# Editing an antibody Fv against ThiS

The target was the thiamine biosynthesis protein ThiS from the PVC group.

Target sequence: MKVILNGEPLDLALNVTVNDVLEKIGAANKTVATVVNEELVRSNDRANRRLQEGDRIEILNFAGGG

Starting Fv, numbered sequentially along each chain: VH: QVQLQQSGPGLVKPSQTLSLTCAISGDSVSTTGTIWNWIRQSPSRGLEWLGRILLPPEELNDYALSVKSRITINPDTSKNQFSLQLNSVTPEDTAVYYCARGTVKRNTAFDIWGQGTLVTVSS VL: DIQMTQSPSSLSASVGDRVTITCRASQTVTSYLAWYQQKPGKAPKLLIYAASTLQSGVPSRFSGSGSGTDFTLTISSLQPEDFATYYCQQYSTSGTFGQGTKVEIK

Modelled complex:
């Protein structure tokens, strides 16, 4: 399935969650905000939010710490 | 209508702490998908983003490298405000300071700005 | 740090002119690019976000284009209220502004 991650196209397996994307890009241990299709996905919902074809995903990686 | 109203002293002595407050009306500092920013503007450096905070789920603070060792941005949910503290100021910190809202819907671009506060750092 | 360079630094134009302002990033910002308008003594006002999306309430004579490193703000027919300074801002990392482009009455 194809999604847009931080403005770049990305191929993902089916049934991938927001949390799975964070693990794939090495951000699972970082404090970030995650947005799918202009809606915030809270950290408690990331494991249950499945991605779909054409989803736009924004990882707000607040440098320094967030 | 969402409005941001700034307050704080316009004159600060070198080595002291600059403190400003941004009061929010028509929105909440805790609104999901909203990010609260501080920006400053000076003739020598133009517009300069200083930092931001997001509440909730995690309180995210993100500061510009140029000020990271001296800056703190805090929410005050009971007063529906957020604040800026900039420690150990010098005359180079003289600027007009703005608070601004970003939203995830507008891809964190700053859609609402406070009125601006001129802060002069001088002995 | 991503540096943003605007061109020109200033321009003079007449009402009705087509005005083009460019913004160049030192590295790709994909489409995380905004344009702001600022009048003297006022805060900046958002015009365009995501490189090309018009902010609500902004006249359709404003348009944005570009992706990656090269971006353009166009005013198709300049109006008296459009004489201002325009700033681009990247927000892919940390948020960096261009130095501004002043649009003056000819």
């Amino acid at each position: 399935m194809k999604v847009i991650l931080n403005g770049e196209p990305l191929d993902l397996a089916l049934n991938v969650t927001v949390n799975d994307v964070l693990e794939k890009i090495g951000a699972a241990n970082k404090t970030v905000a995650t947005v799918v299709n202009e809606e915030l996905v809270r950290s408690n919902d990331r494991a249950n939010r499945r991605l779909q074809e054409g989803d736009r995903i924004e990882i707000l990686n607040f440098a320094g710490g967030g | 209508q969402v409005q941001l109203q700034q307050s704080g002293p316009g004159l600060v002595k070198p080595s002291q702490t600059l403190s400003l407050t941004c009061a929010i009306s028509g929105d909440s500092v805790s609104t999901t998908g909203t990010i609260w920013n501080w920006i400053r503007q000076s003739p020598s450096r133009g517009l300069e983003w200083l930092g931001r905070i997001l509440l909730p789920p995690e309180e995210l603070n993100d500061y510009a490298l140029s000020v990271k060792s001296r800056i703190t941005i805090n929410p005050d949910t009971s007063k529906n405000q957020f604040s800026l503290q900039l420690n150990s100021v010098t005359p180079e910190d003289t600027a007009v300071y703005y608070c601004a809202r970003g939203t995830v819907k507008r891809n964190t671009a700053f859609d609402i700005w406070g009125q601006g506060t001129l802060v002069t750092v001088s002995s | 740090d991503i540096q943003m360079t605007q061109s020109p630094s200033s321009l003079s134009a007449s009402v009705g002119d087509r005005v083009t302002i460019t913004c160049r990033a030192s590295q790709t910002v994909t489409s995380y690019l905004a344009w702001y308008q600022q009048k003297p003594g006022k805060a900046p006002k958002l015009l365009i976000y995501a490189a090309s999306t018009l902010q609500s309430g902004v006249p359709s004579r404003f348009s944005g284009s570009g992706s990656g490193t090269d971006f353009t703000l166009t005013i198709s027919s300049l109006q008296p209220e459009d004489f201002a300074t325009y700033y681009c801002q990247q927000y892919s990392t940390s948020g960096t502004f261009g130095q501004g482009t002043k649009v003056e009455i000819k």

All structures and binding outcomes described here were predicted by computation, and none was measured.

## Step 1: heavy-chain R52I and E58Q

In the starting design, the first reference, heavy-chain R52 lay against target F62, and heavy-chain E58 hydrogen-bonded to target S43. Changing them to isoleucine and glutamine gave a poorer predicted binder, and both edits were dropped. The Fv could not be placed reliably on the target, so no contacts could explain the loss.

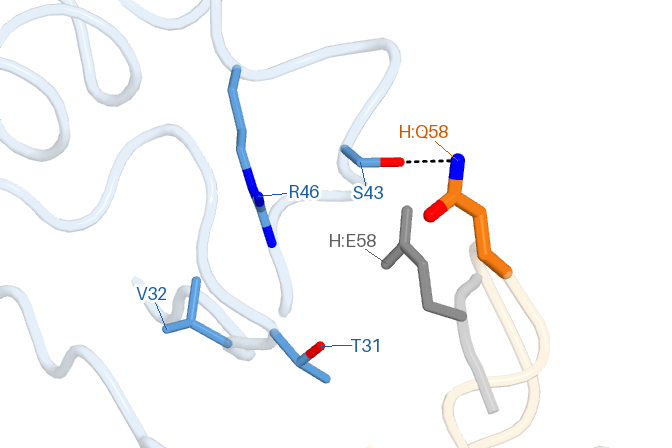
Heavy-chain E58Q near target S43 and R46, with the old side chain gray, the new one orange and target residues blue. These views use one predicted model apiece and draw its polar contacts as dashes; a bond that most other predictions lack is treated as absent in the text.

## Step 2: heavy-chain V104T

V104T added a hydroxyl to a CDR-H3 position that touched target V35. The result was a better predicted binder and became the reference. Threonine kept that contact and hydrogen-bonded to the backbone of target E38. Heavy-chain K105 gained a salt bridge to target E39, while heavy-chain K68 lost its bond to target G64. Threonine probably suited the site because it offered a hydrogen bond while preserving valine's shape.

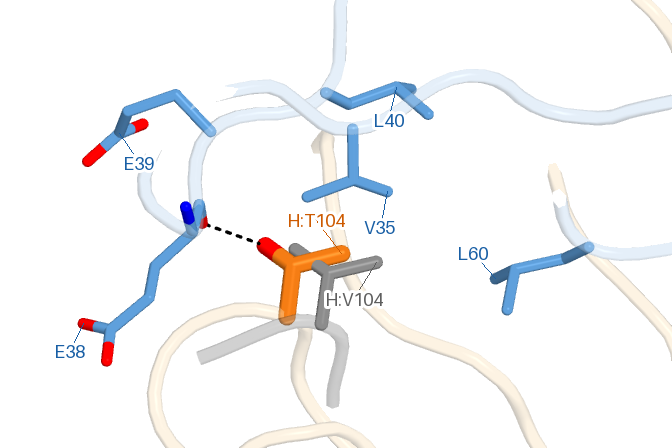
Heavy-chain V104T with target V35, E38 and E39.

## Step 3: heavy-chain N61Y

This edit replaced a CDR-H2 asparagine whose backbone paired with target G64 and G65. Predicted binding improved, and the edit was kept. The backbone now paired with target A63 and G64, and the tyrosine rested on target G64 and G65, although heavy-chain L60 left target T31. Glycines leave the main chain exposed, which plausibly gave the ring a flat surface to cover.

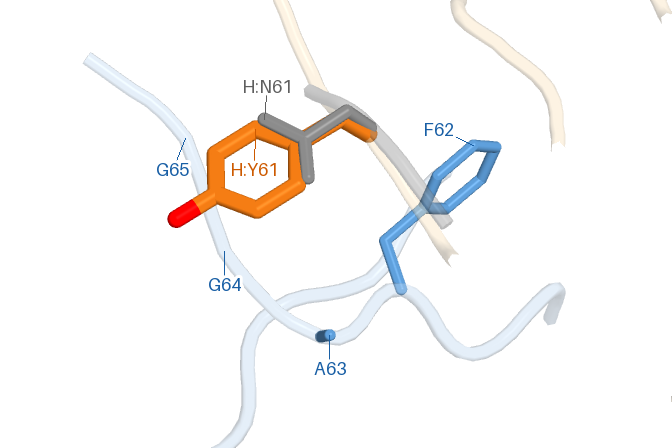
Heavy-chain N61Y beside target A63, G64 and G65.

## Step 4: heavy-chain R52W and light-chain Y32E

Heavy-chain R52 touched target F62 and bonded to the backbone of target N61. Light-chain Y32, in CDR-L1, touched target N6 and bonded to target E58. With tryptophan and glutamate in their places, the design was a far poorer predicted binder and was discarded. No dependable binding geometry emerged. A lost backbone bond or repulsion from target E58 might have contributed, but the edits were not separated.

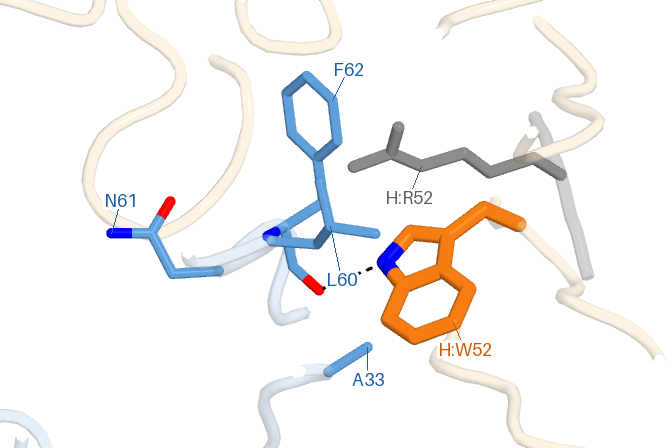
Heavy-chain R52W near target N61 and F62.

## Step 5: heavy-chain G33S and light-chain T28Y

Heavy-chain G33, in CDR-H1, only grazed target L40, and light-chain T28, in CDR-L1, had no consistent partner. The pair of edits produced a poorer predicted binder, so the reference stood. The serine still grazed target L40, while the tyrosine touched and hydrogen-bonded to target E8. These contacts did not explain the decline.

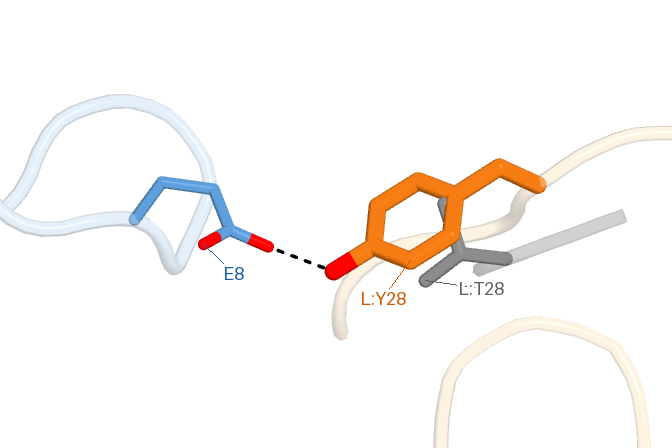
Light-chain T28Y with target E8.

## Step 6: heavy-chain E59F and light-chain S92F

Phenylalanine replaced both heavy-chain E59, whose CDR-H2 backbone paired with target G66, and light-chain S92, which made no lasting contact from CDR-L3. This was a better predicted binder, and both edits were carried forward. The backbone pairing survived, light-chain F92 brushed target N6, and light-chain T30 settled against target G7. Heavy-chain E58 lost its bond to the backbone of target S43. Neither ring made substantial contact, leaving the source of the gain unclear.

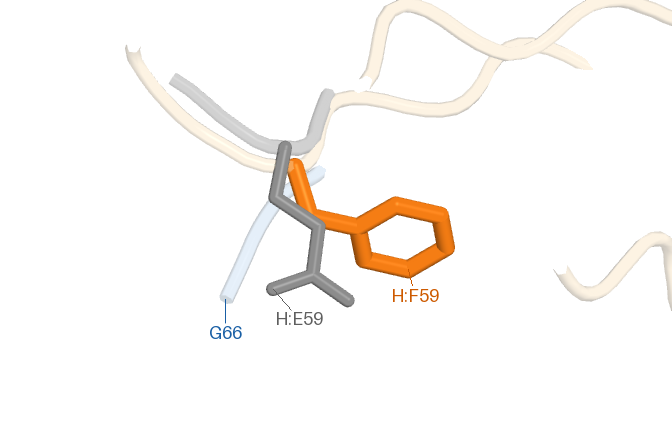
Heavy-chain E59F with target G66.

## Step 7: light-chain Y32H and S94Y

Light-chain Y32 lay against target N6 and E58, whereas light-chain S94, in CDR-L3, had no stable contact. Predicted binding fell sharply, and the pair was rejected. The histidine bonded to target E58 and the new tyrosine grazed target G64, but the Fv shifted. Despite some new contacts elsewhere, heavy-chain R52 and L54 left target F62, and heavy-chain F59 lost its pairing with target G66, which may have been the cost.

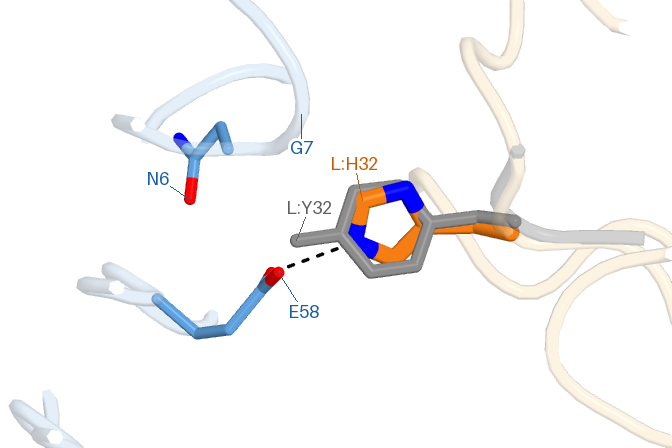
Light-chain Y32H with target N6, G7 and E58.

## Step 8: light-chain S94Y

The same CDR-L3 serine, without a regular target partner, was now changed alone. Again the design was a far poorer predicted binder and was set aside. The tyrosine found no lasting contact, and heavy-chain Y61 stopped resting on target A63. Its bulk may have disturbed the grip on the target's tail, and this edit could have accounted for the previous loss.

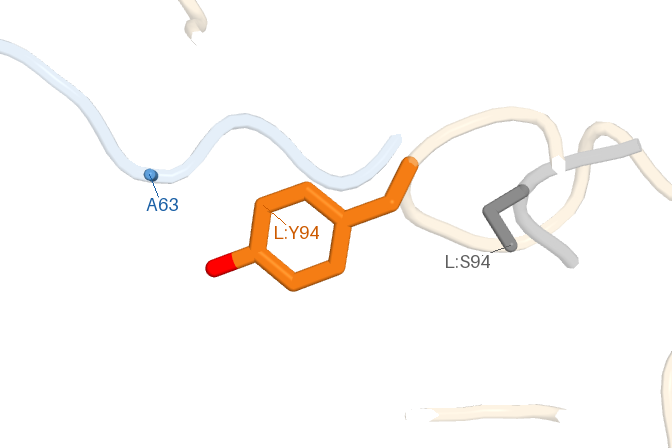
Light-chain S94Y near target A63.

## Step 9: heavy-chain P57V and Y61S

In CDR-H2, P57 touched target R42, and Y61 covered target A63 through G65. The edits made a much poorer predicted binder, and neither was kept. Valine still reached target R42. Serine retained backbone bonds to target G64 and G65 but none of the ring's packing, and heavy-chain F59 parted from target G66. Losing the ring was a likely cause, consistent with step 3, though removing proline could also have loosened the loop.

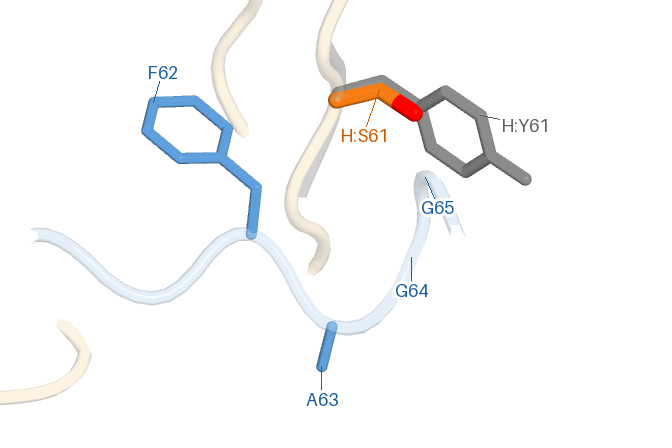
Heavy-chain Y61S beside target A63, G64 and G65.

## Step 10: heavy-chain P56D and light-chain Y32H

Heavy-chain P56, in CDR-H2, scarcely reached target L40, while light-chain Y32 touched target N6 and E58. Together the edits yielded a better predicted binder, which became the reference. The aspartate lay against target R42, hydrogen-bonded to the backbone and side chain of target S43, and formed a salt bridge with target R46. The histidine kept tyrosine's contacts and added a bond to target E58, while heavy-chain L60 left target A33. Matching an acid to a basic patch probably helped, but neither edit was tested alone.

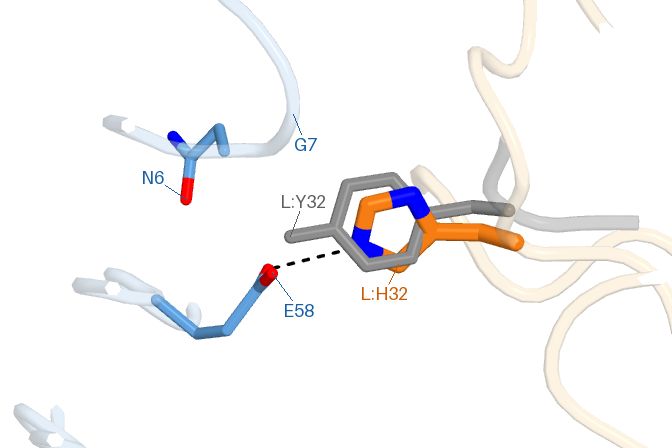
Light-chain Y32H beside target N6, G7 and E58.

## Step 11: heavy-chain L54F and light-chain T30V

Heavy-chain L54 rested on target F62, and light-chain T30 on target G7 and E8. The edited Fv was a poorer predicted binder and was dropped. Phenylalanine additionally reached target A33 and L40, and valine kept threonine's contacts. Crowding or the missing hydroxyl might have mattered, but the contacts showed no clear cause.

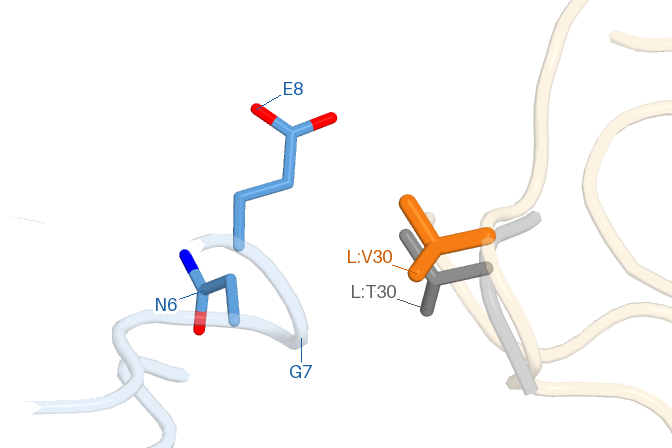
Light-chain T30V with target G7 and E8.

## Step 12: heavy-chain G33Y

A tyrosine replaced the CDR-H1 glycine that grazed target L40. Predicted binding weakened, so glycine stayed. The ring found no steady partner, and neighboring heavy-chain T32 left target L40 and traded its hydrogen bond to target R42 for simple packing. Since serine also appeared in a poorer design, this loop may have needed glycine's small size or flexibility.

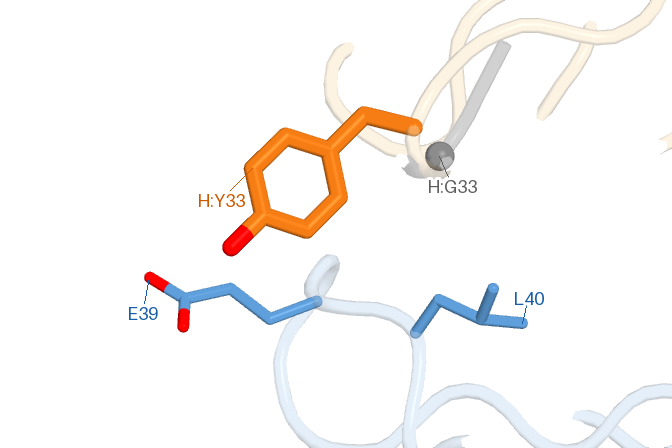
Heavy-chain G33Y near target E39 and L40.

## Step 13: light-chain H32N

Light-chain H32 touched target N6 and hydrogen-bonded to target E58. Asparagine made the Fv a poorer predicted binder and was not adopted. It hardly reached target E58, and light-chain T30 lost contact with target E8. The site seemed to favor a ring, as both histidine and tyrosine had spanned target N6 and E58.

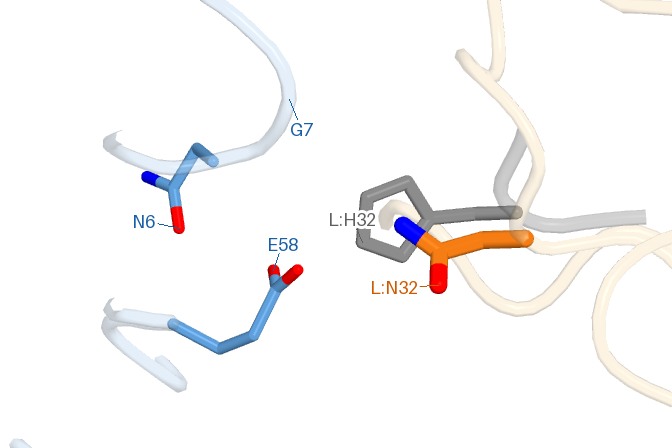
Light-chain H32N with target N6 and E58.

## Step 14: heavy-chain L54W and T104S

Heavy-chain L54 touched target F62, while heavy-chain T104 touched target V35 and bonded to target E38. A far poorer predicted binder resulted, leaving the reference unchanged. Serine kept both interactions and tryptophan spread onto target A33 and L40, but heavy-chain Y61 no longer rested on target A63. As in step 11, a larger residue at heavy-chain position 54 may have crowded the interface, although threonine's lost methyl could also have mattered.

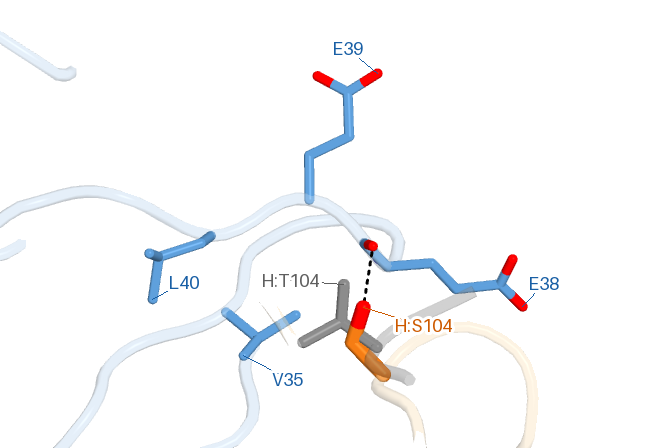
Heavy-chain T104S with target V35 and E38.

## Step 15: heavy-chain I35T and L55Y

Heavy-chain I35, in CDR-H1, lightly brushed target L60, as heavy-chain L55 did target L40 and R42. Predicted binding was about the same, and the reference was retained. Neither new residue held a contact. Heavy-chain L54 and K68 gained interactions while heavy-chain F59 and Y61 lost some along the target's tail, and these changes perhaps offset one another.

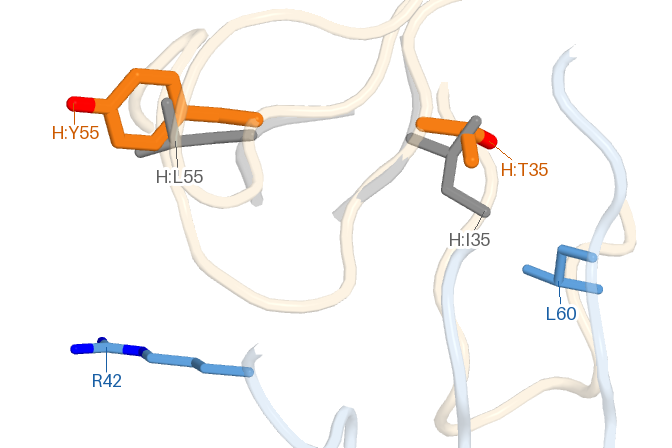
Heavy-chain L55Y and I35T with target R42 and L60.

## The final design

The best design came from step 10 and carried heavy-chain P56D, E59F, N61Y and V104T with light-chain Y32H and S92F. It was a far better predicted binder than the start, with a confidently modelled interface.

Final Fv: VH: QVQLQQSGPGLVKPSQTLSLTCAISGDSVSTTGTIWNWIRQSPSRGLEWLGRILLDPEFLYDYALSVKSRITINPDTSKNQFSLQLNSVTPEDTAVYYCARGTTKRNTAFDIWGQGTLVTVSS VL: DIQMTQSPSSLSASVGDRVTITCRASQTVTSHLAWYQQKPGKAPKLLIYAASTLQSGVPSRFSGSGSGTDFTLTISSLQPEDFATYYCQQYFTSGTFGQGTKVEIK

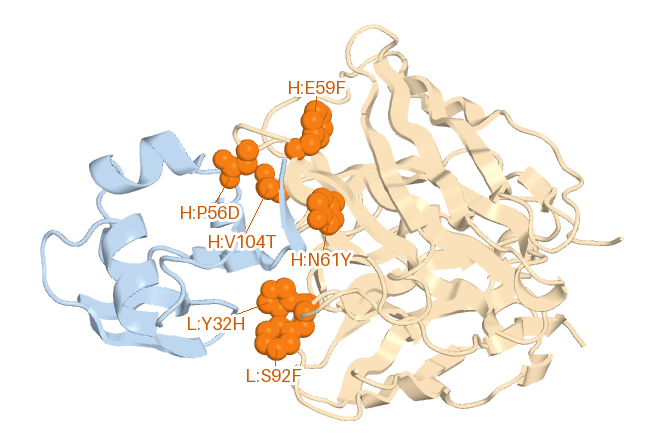
The final complex, with ThiS pale blue, the Fv pale orange and side chains that differ from the start as orange spheres.

## What ThiS wanted from a binder

The predictions favored a CDR-H2 backbone paired with the target's tail, A63 through G66, with an aromatic ring at heavy-chain position 61 and heavy-chain R52, L54 and L60 around target F62. They also favored threonine at heavy-chain position 104, beside target V35 and E38. An acid at heavy-chain position 56, facing target R42, S43 and R46, was favored jointly with histidine at light-chain position 32, facing target N6 and E58.

Single edits argued against tyrosine at light-chain position 94 or heavy-chain position 33, and against asparagine at light-chain position 32. Paired edits suggested, less firmly, keeping heavy-chain R52 and avoiding aromatic residues at heavy-chain position 54, even though those reached more of the target.